# Tuning a minibinder against a Burkholderiales thioesterase-domain protein

The target is a phospholipase/carboxylesterase/thioesterase domain-containing protein from Burkholderiales.

Target sequence, possibly a single domain: MNKSYLQYSQADTGADPKTTVIWMHGLGDHGSSFVPLVREFDLTGCPPIRFIFPHAPERPITVNGGYPMRAWFDIYDGFDSTDMEDSEGVLESQKLITGLIEQEKKRGVTPDRILLAGFSQGCAMALYTGLCYPEKLAGIIGLSGYMPLIYSFPDDRNPVNQNTPIFLAHGTQDDVVPFSRGEDTMRLLRSLGYHVDWNAYHMPHTMSLPEVNDLSAWLRQLLG

Starting minibinder, 64 residues: MKKFLEFTEDILKKANKILKEKFGIDDDISLILIEEAYKENGKVHLKARLFYKNGDTKDYEAIE

A model of the two together, with the target as the first chain:
Amino acid sequence: MNKSYLQYSQADTGADPKTTVIWMHGLGDHGSSFVPLVREFDLTGCPPIRFIFPHAPERPITVNGGYPMRAWFDIYDGFDSTDMEDSEGVLESQKLITGLIEQEKKRGVTPDRILLAGFSQGCAMALYTGLCYPEKLAGIIGLSGYMPLIYSFPDDRNPVNQNTPIFLAHGTQDDVVPFSRGEDTMRLLRSLGYHVDWNAYHMPHTMSLPEVNDLSAWLRQLLG
Amino acid sequence: MKKFLEFTEDILKKANKILKEKFGIDDDISLILIEEAYKENGKVHLKARLFYKNGDTKDYEAIE
């Protein structure tokens, strides 16, 4: 018997949280990397929050010569990002992340107190999973990433999350996920009527303190 | 006021170069949080916090 749910690291900001952030890491990373990031946020006035940092399953990665890495989906070699995507991997990971949402519901957290968040490849999963989820979520945070499966997403999305707040951020000098992919994601989402708080910073494929401060303020306004 | 992200394209490119050169073998580093990057007296000042896959952090500073 093996697991039917993702393993994860956790950080709580107070006792018995009834608000949850599920935060997906990027390609080749691990959920434990992000645990200390919680202390960088100023969450004064927010109720207790459980941060959950799941560990992506290991899977062979084409652009890495087939070497296994922790990844939500495969990255193909030699293509523009819009030509070929691992749709099977995205949908598989969507189910795993949905399983975490269902676990939090069983713990007594209503979906409108659950946020999805992600960095890089994790941003892709937060956006797709969140906007396709059949119950209204509290919010979605997408950092330095993009919307995957853009040709099917307009049909896959669920209108129950039409008004769910979205924080998007991207570095203008990002040479891993080009800034233009973040801009295209923002424009796609706005063209579909979503309320996108779009934030650009003069940084590479990183985070920065102004971004952390802006995200903190956004969380305080949303949750406080 | 606050000076930790004072950007021209030159400062950003130099900060990125410093980080790439210092951490060229960096399988353990997961995320870099840039806290300060600015130019003073012809030199770029960089402050960053490094996040590792095992959950450790380190502060890094450079002036170049």

Every structure and binding outcome here is computed, and nothing has been measured.

In the starting model, the binder's first strand forms backbone hydrogen bonds from Ile32 and Ile34 to target Met207 and Leu209. The binder's first helix lies against target loops carrying Gln173, Asp175, His202 and Pro204. Its second strand covers a helical patch made of target Pro36, Leu37 and Glu40.

Each candidate carries one or more mutations in the binder and is compared with the working design, the best sequence so far.

## 1. p.Leu31Asn

Binder Leu31, in the first strand, rests against target Phe119 and Met207. As far as binding the target goes, p.Leu31Asn is predicted to be detrimental, and it is dropped.

The candidate cannot be placed reliably on the target, so its contacts are unknown. A polar amide probably gives up more hydrophobic contact than this starting interface can spare.

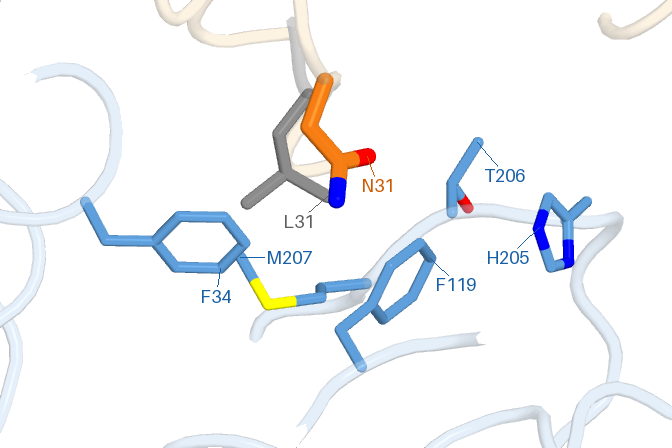
The p.Leu31Asn site, with the old side chain gray, the new one orange, and target residues including Phe119 and Met207 blue. The close-ups each come from a single predicted structure, whose polar contacts are dashed; a bond that most other predictions lack is treated as absent in the text.

## 2. p.Leu33Met and p.Lys53Tyr

Binder Leu33, in the first strand, touches target Glu40, Met207 and Ser208, while binder loop residue Lys53 hydrogen-bonds to target Gly28 and Ser32. Note on this pair: predicted binding goes down. Neither mutation is kept.

No dependable complex emerges. Flexible methionine may fit less snugly, or tyrosine may disrupt the loop's polar contacts, but the two effects cannot be separated.

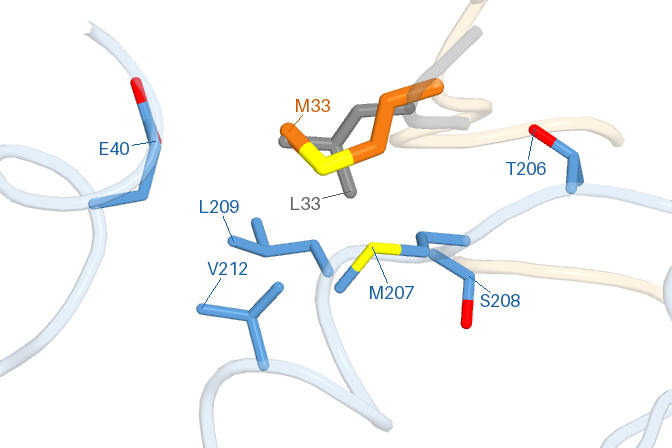
The p.Leu33Met site with target Glu40, Met207 and Ser208.

## 3. p.Phe51Leu

Binder Phe51, in the second strand, covers target Pro36, Leu37 and Glu40. For p.Phe51Leu, predicted binding to the target is steady, so phenylalanine stays.

Leucine only grazes target Ser33 and Leu37. Binder Ile32 switches its backbone hydrogen bond from target Met207 to Thr206, which binder Leu31 now also touches, while binder Phe7 and Leu12 lose contact with target His202 and Pro204, respectively. The interface seems able to adjust to the missing ring.

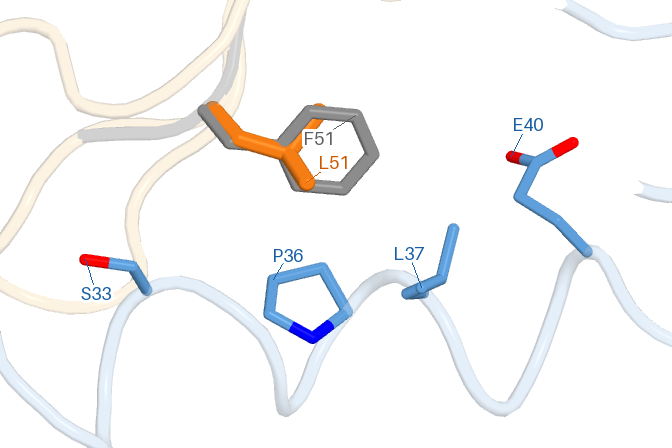
The p.Phe51Leu site with target Ser33, Pro36, Leu37 and Glu40.

## 4. p.Ser30Gly and p.Glu35Leu

In the binder's first strand, Ser30 hydrogen-bonds to target Asp29 and Ser33, and Glu35 sits near the similarly charged target Glu40. According to the prediction, this variant binds the target far better than the working design, and both mutations are carried forward.

Binder Gly30 just brushes target Asp29 and Ser33, and binder Leu35 hardly reaches target Leu209. Binder Leu31, Ile34 and Lys53 gain contacts with target Phe34, Ser208 and Asp29, respectively. Binder Leu12 leaves target Pro204, and binder Lys53 loses its bond to target Ser32.

Glycine may let the strand settle closer, and leucine may help by removing charge repulsion. Either or both could account for the gain.

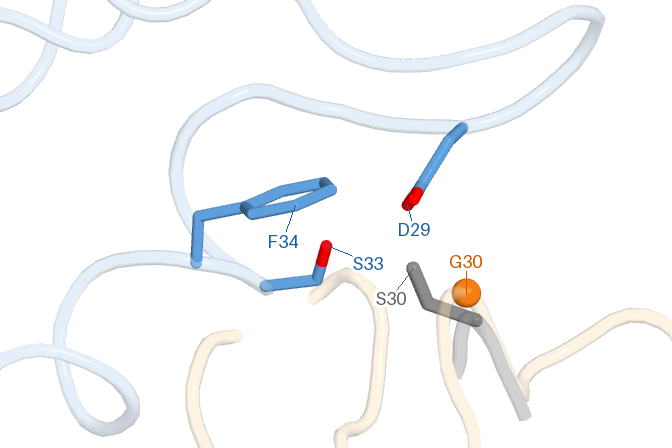
The p.Ser30Gly site with target Asp29, Ser33 and Phe34.

## 5. p.Glu9Asp

Binder Glu9, in the first helix, has no consistent target contact. As far as binding goes, p.Glu9Asp is predicted to be neutral, and it is set aside.

The shorter acid hydrogen-bonds to target Gln173. An exposed hydrogen bond competes with water, which may explain why it brings no clear benefit.

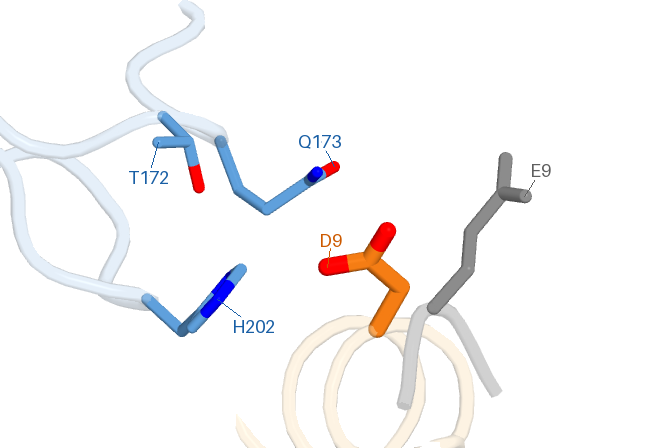
The p.Glu9Asp site with target Thr172, Gln173 and His202.

## 6. p.Leu31Phe and p.Leu33Pro

Binder Leu31 nestles against target Phe34, Phe119 and Met207, and binder Leu33 against target Glu40, Met207 and Ser208. Note on these strand mutations: predicted binding goes down sharply. Both leucines stay.

The model finds no convincing placement. Proline lacks a backbone amide hydrogen and tends to distort strands, while phenylalanine may crowd its neighbors. Neither can be blamed alone.

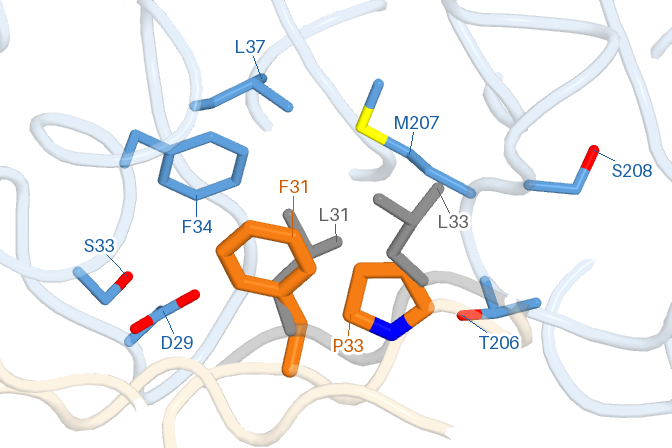
The p.Leu31Phe and p.Leu33Pro sites with target Phe34, Leu37, Met207 and Ser208.

## 7. p.Phe7Met

Binder Phe7, in the loop before the first helix, leans on target His202. For p.Phe7Met, computed binding is steady, and the working design is unchanged.

Methionine touches the same histidine, suggesting that this contact does not require an aromatic ring.

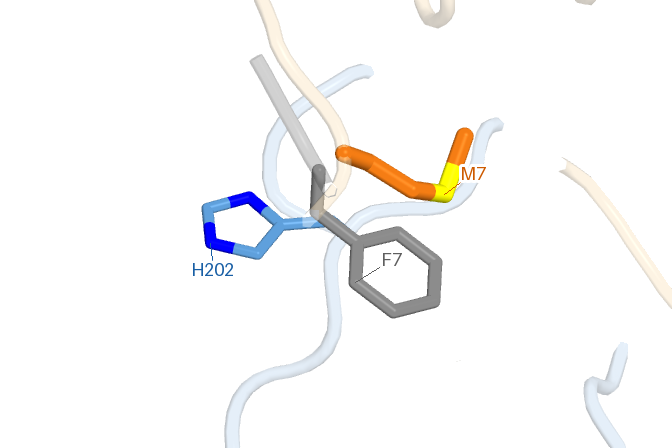
The p.Phe7Met site with target His202.

## 8. p.Gly30His

Binder Gly30, in the first strand, makes only light contact with target Asp29 and Ser33. According to the prediction, the p.Gly30His variant binds far worse than the working design, so glycine remains.

There is no trustworthy complex to inspect. Since both serine and glycine are accommodated here, the likely problem is too little room for a ring.

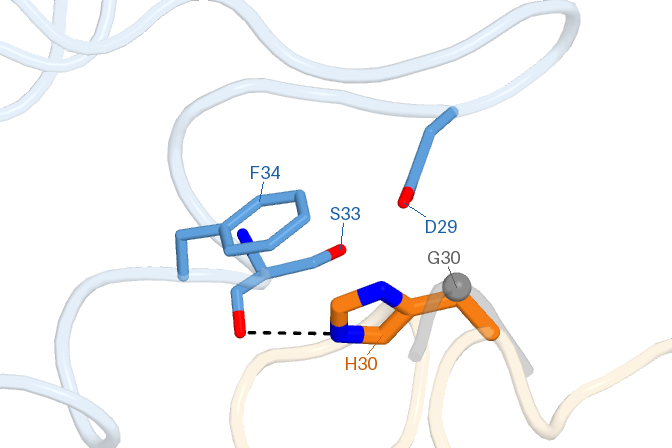
The p.Gly30His site with target Asp29, Ser33 and Phe34.

## 9. p.Tyr52His

Binder Tyr52, in the second strand, skims target Ser32 and Ser33. As far as predicted binding goes, p.Tyr52His is neutral, and it is not adopted.

Histidine keeps the same faint contacts, so this side chain probably contributes little to the interface.

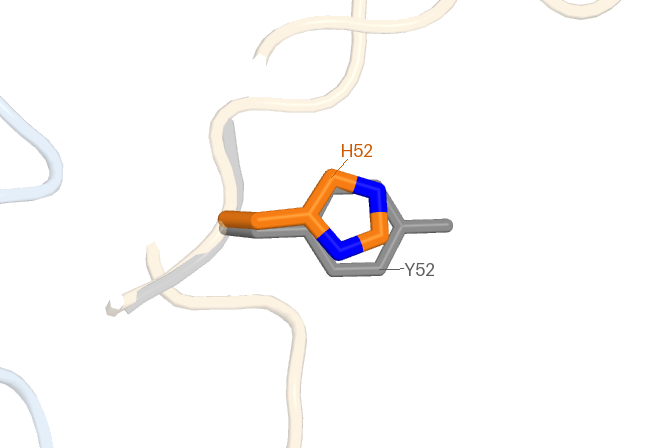
The p.Tyr52His site, with no target residue close enough to draw.

## 10. p.Leu12Ala

Binder Leu12, in the first helix, presses against target Gln173 and His202. Note on p.Leu12Ala: predicted binding goes up greatly. The mutation joins the working design.

Alanine keeps both contacts and adds target Met203. Binder Glu9 now meets target Gln173 and His202, and binder Lys13 also reaches that glutamine. Leucine may have been propping the helix away from the target, so that trimming one side chain lets its neighbors engage.

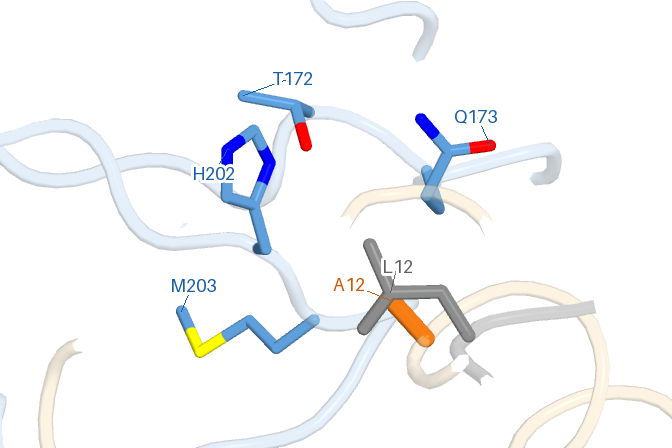
The p.Leu12Ala site with target Thr172, Gln173, His202 and Met203.

## 11. p.Ala15Val

Binder Ala15, a turn farther along the helix, has no lasting target contact. For p.Ala15Val, modelled binding is steady, and alanine is retained.

Valine reaches target Pro204, but this added nonpolar contact is apparently too modest to matter.

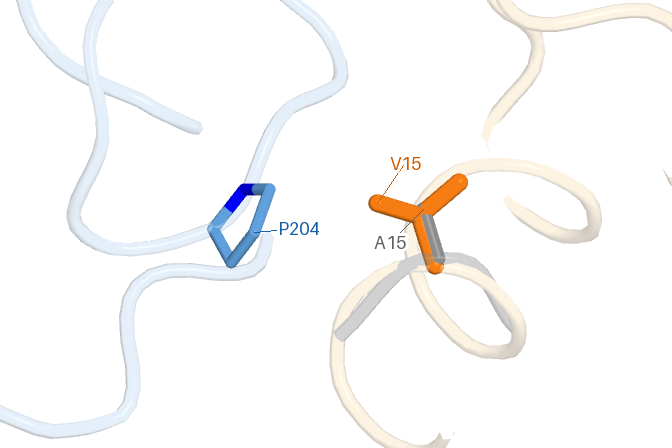
The p.Ala15Val site with target Pro204.

## 12. p.Glu9Asp

In the current working design, binder Glu9 lies against target Gln173 and His202, giving this mutation a new setting. According to the prediction, the p.Glu9Asp variant binds about as well as the working design, so glutamate stays.

Aspartate hydrogen-bonds to target Thr172, Gln173 and His202 and still rests on the glutamine. The cost of stripping water from these polar groups may offset the new bonds.

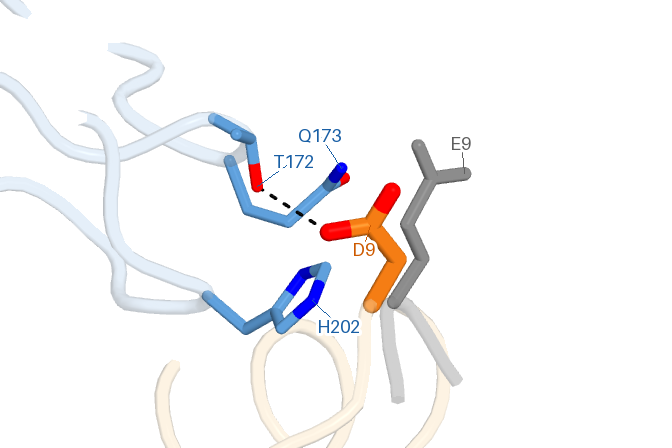
The p.Glu9Asp site with target Thr172, Gln173 and His202.

## 13. p.Glu9Asp and p.Leu31Asn

Binder Glu9 touches target Gln173 and His202, while binder Leu31 sits among target Phe34, Phe119 and Met207. As far as binding the target goes, the pair is predicted to be neutral, and neither is kept.

Binder Asp9 repeats the bonds of candidate 12. Binder Asn31 loses target Phe119, stays against Phe34 and Met207, and hydrogen-bonds to target Ser33.

The same asparagine lowers predicted binding in candidate 1. The mutations adopted since may hold the binder well enough to tolerate it, although help from aspartate cannot be excluded. A mutation's effect can depend on the sequence around it.

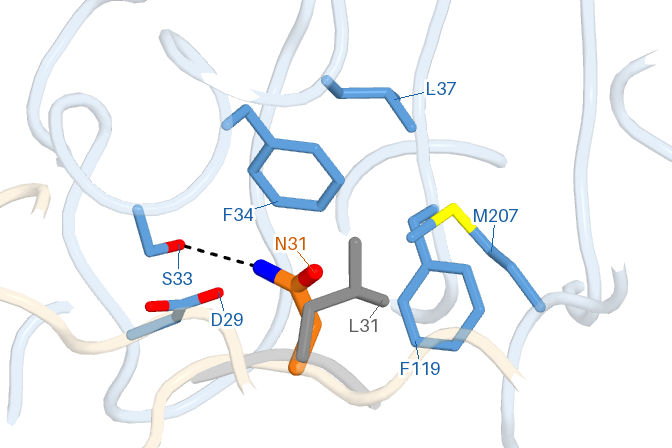
The p.Leu31Asn site with target Ser33, Phe34, Phe119 and Met207.

## 14. p.Asp27Lys

Binder Asp27 sits in a loop and has no regular partner on the target. Note on p.Asp27Lys: predicted binding stays put, and so does the working design.

Lysine finds no partner either, so the charge reversal is probably too remote to matter.

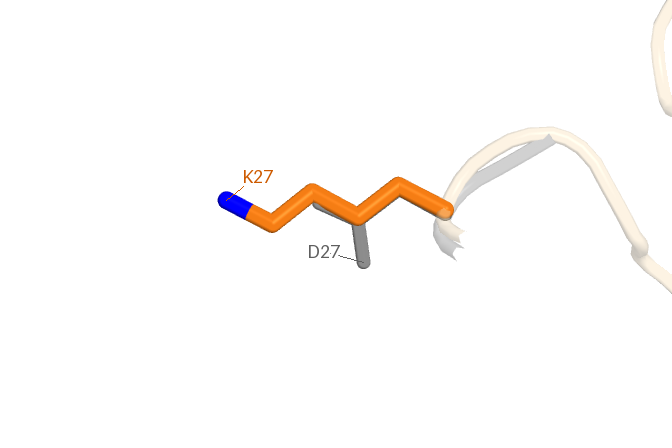
The p.Asp27Lys site, with no target residue near enough to show.

## 15. p.Glu9Asp and p.Phe51Leu

Binder Glu9 meets target Gln173 and His202, and binder Phe51 spans target Pro36, Leu37 and Glu40. For this pair, computed binding is steady, and neither is carried forward.

Aspartate hydrogen-bonds to target Thr172 and His202 and rests on Gln173, while leucine trades the ring's contacts for target Ser33. Binder Lys53 gains a backbone hydrogen bond to target His30, and binder Leu33 loses target Glu40. As in candidate 3, the ring appears replaceable.

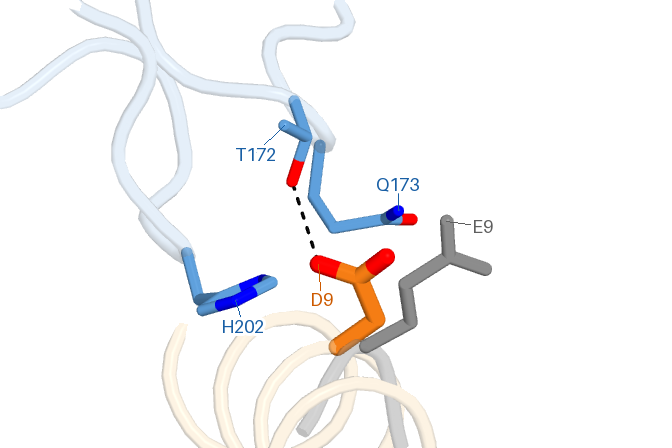
The p.Glu9Asp site with target Thr172, Gln173 and His202.

## 16. p.Leu5Tyr and p.Leu31Val

Binder loop residue Leu5 has no persistent target contact in the working design, while binder Leu31 touches target Phe34, Phe119 and Met207. According to the prediction, this variant binds much like the working design, which is retained.

Tyrosine reaches target Pro210, and valine keeps the partners of binder Leu31. A smaller hydrophobic side chain seems adequate there, at least alongside the tyrosine.

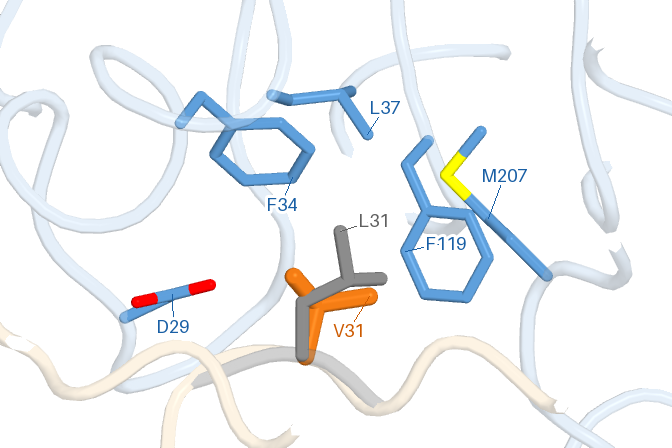
The p.Leu31Val site with target Phe34, Phe119 and Met207.

## The resulting design

The best design combines p.Leu12Ala, p.Ser30Gly and p.Glu35Leu. It is predicted to bind far better than the starting design, and its interface is modelled with confidence.

Final sequence: MKKFLEFTEDIAKKANKILKEKFGIDDDIGLILILEAYKENGKVHLKARLFYKNGDTKDYEAIE

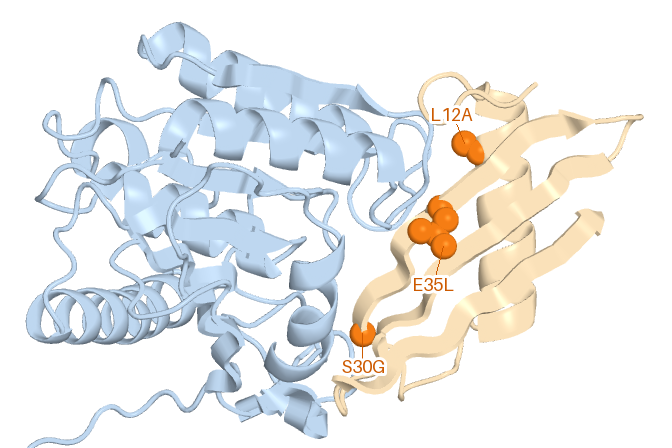
The whole final complex, with the target pale blue, the binder pale orange and the side chains that differ from the start as orange spheres.

## What this target wants from a binder

The predictions favor a regular binder strand, with Ile32 and Ile34 pairing with the backbone of target Met207 and Leu209. Binder position 31 suits a medium-sized hydrophobic side chain facing target Phe34, Phe119 and Met207, with asparagine tolerated only in an improved background. Leucine is the safest choice at binder position 33, although its replacements appear only in paired mutations.

They also favor small side chains where the binder comes close: alanine at position 12, against target Gln173, His202 and Met203, and glycine at position 30, together with an uncharged leucine at position 35. Salt bridges from binder Lys20 to target Asp175 and from binder Arg49 to target Glu40 persist, but their importance is untested.

The changes to avoid are bulk at binder position 30, the Phe31 and Pro33 pair, the Met33 and Tyr53 pair, and possibly an acid near target Glu40. The mutations tried at binder positions 5, 7, 9, 15, 27, 51 and 52 leave predicted binding about the same, even when they add contacts. On this surface, the predictions appear to reward a close fit more than extra hydrogen bonds.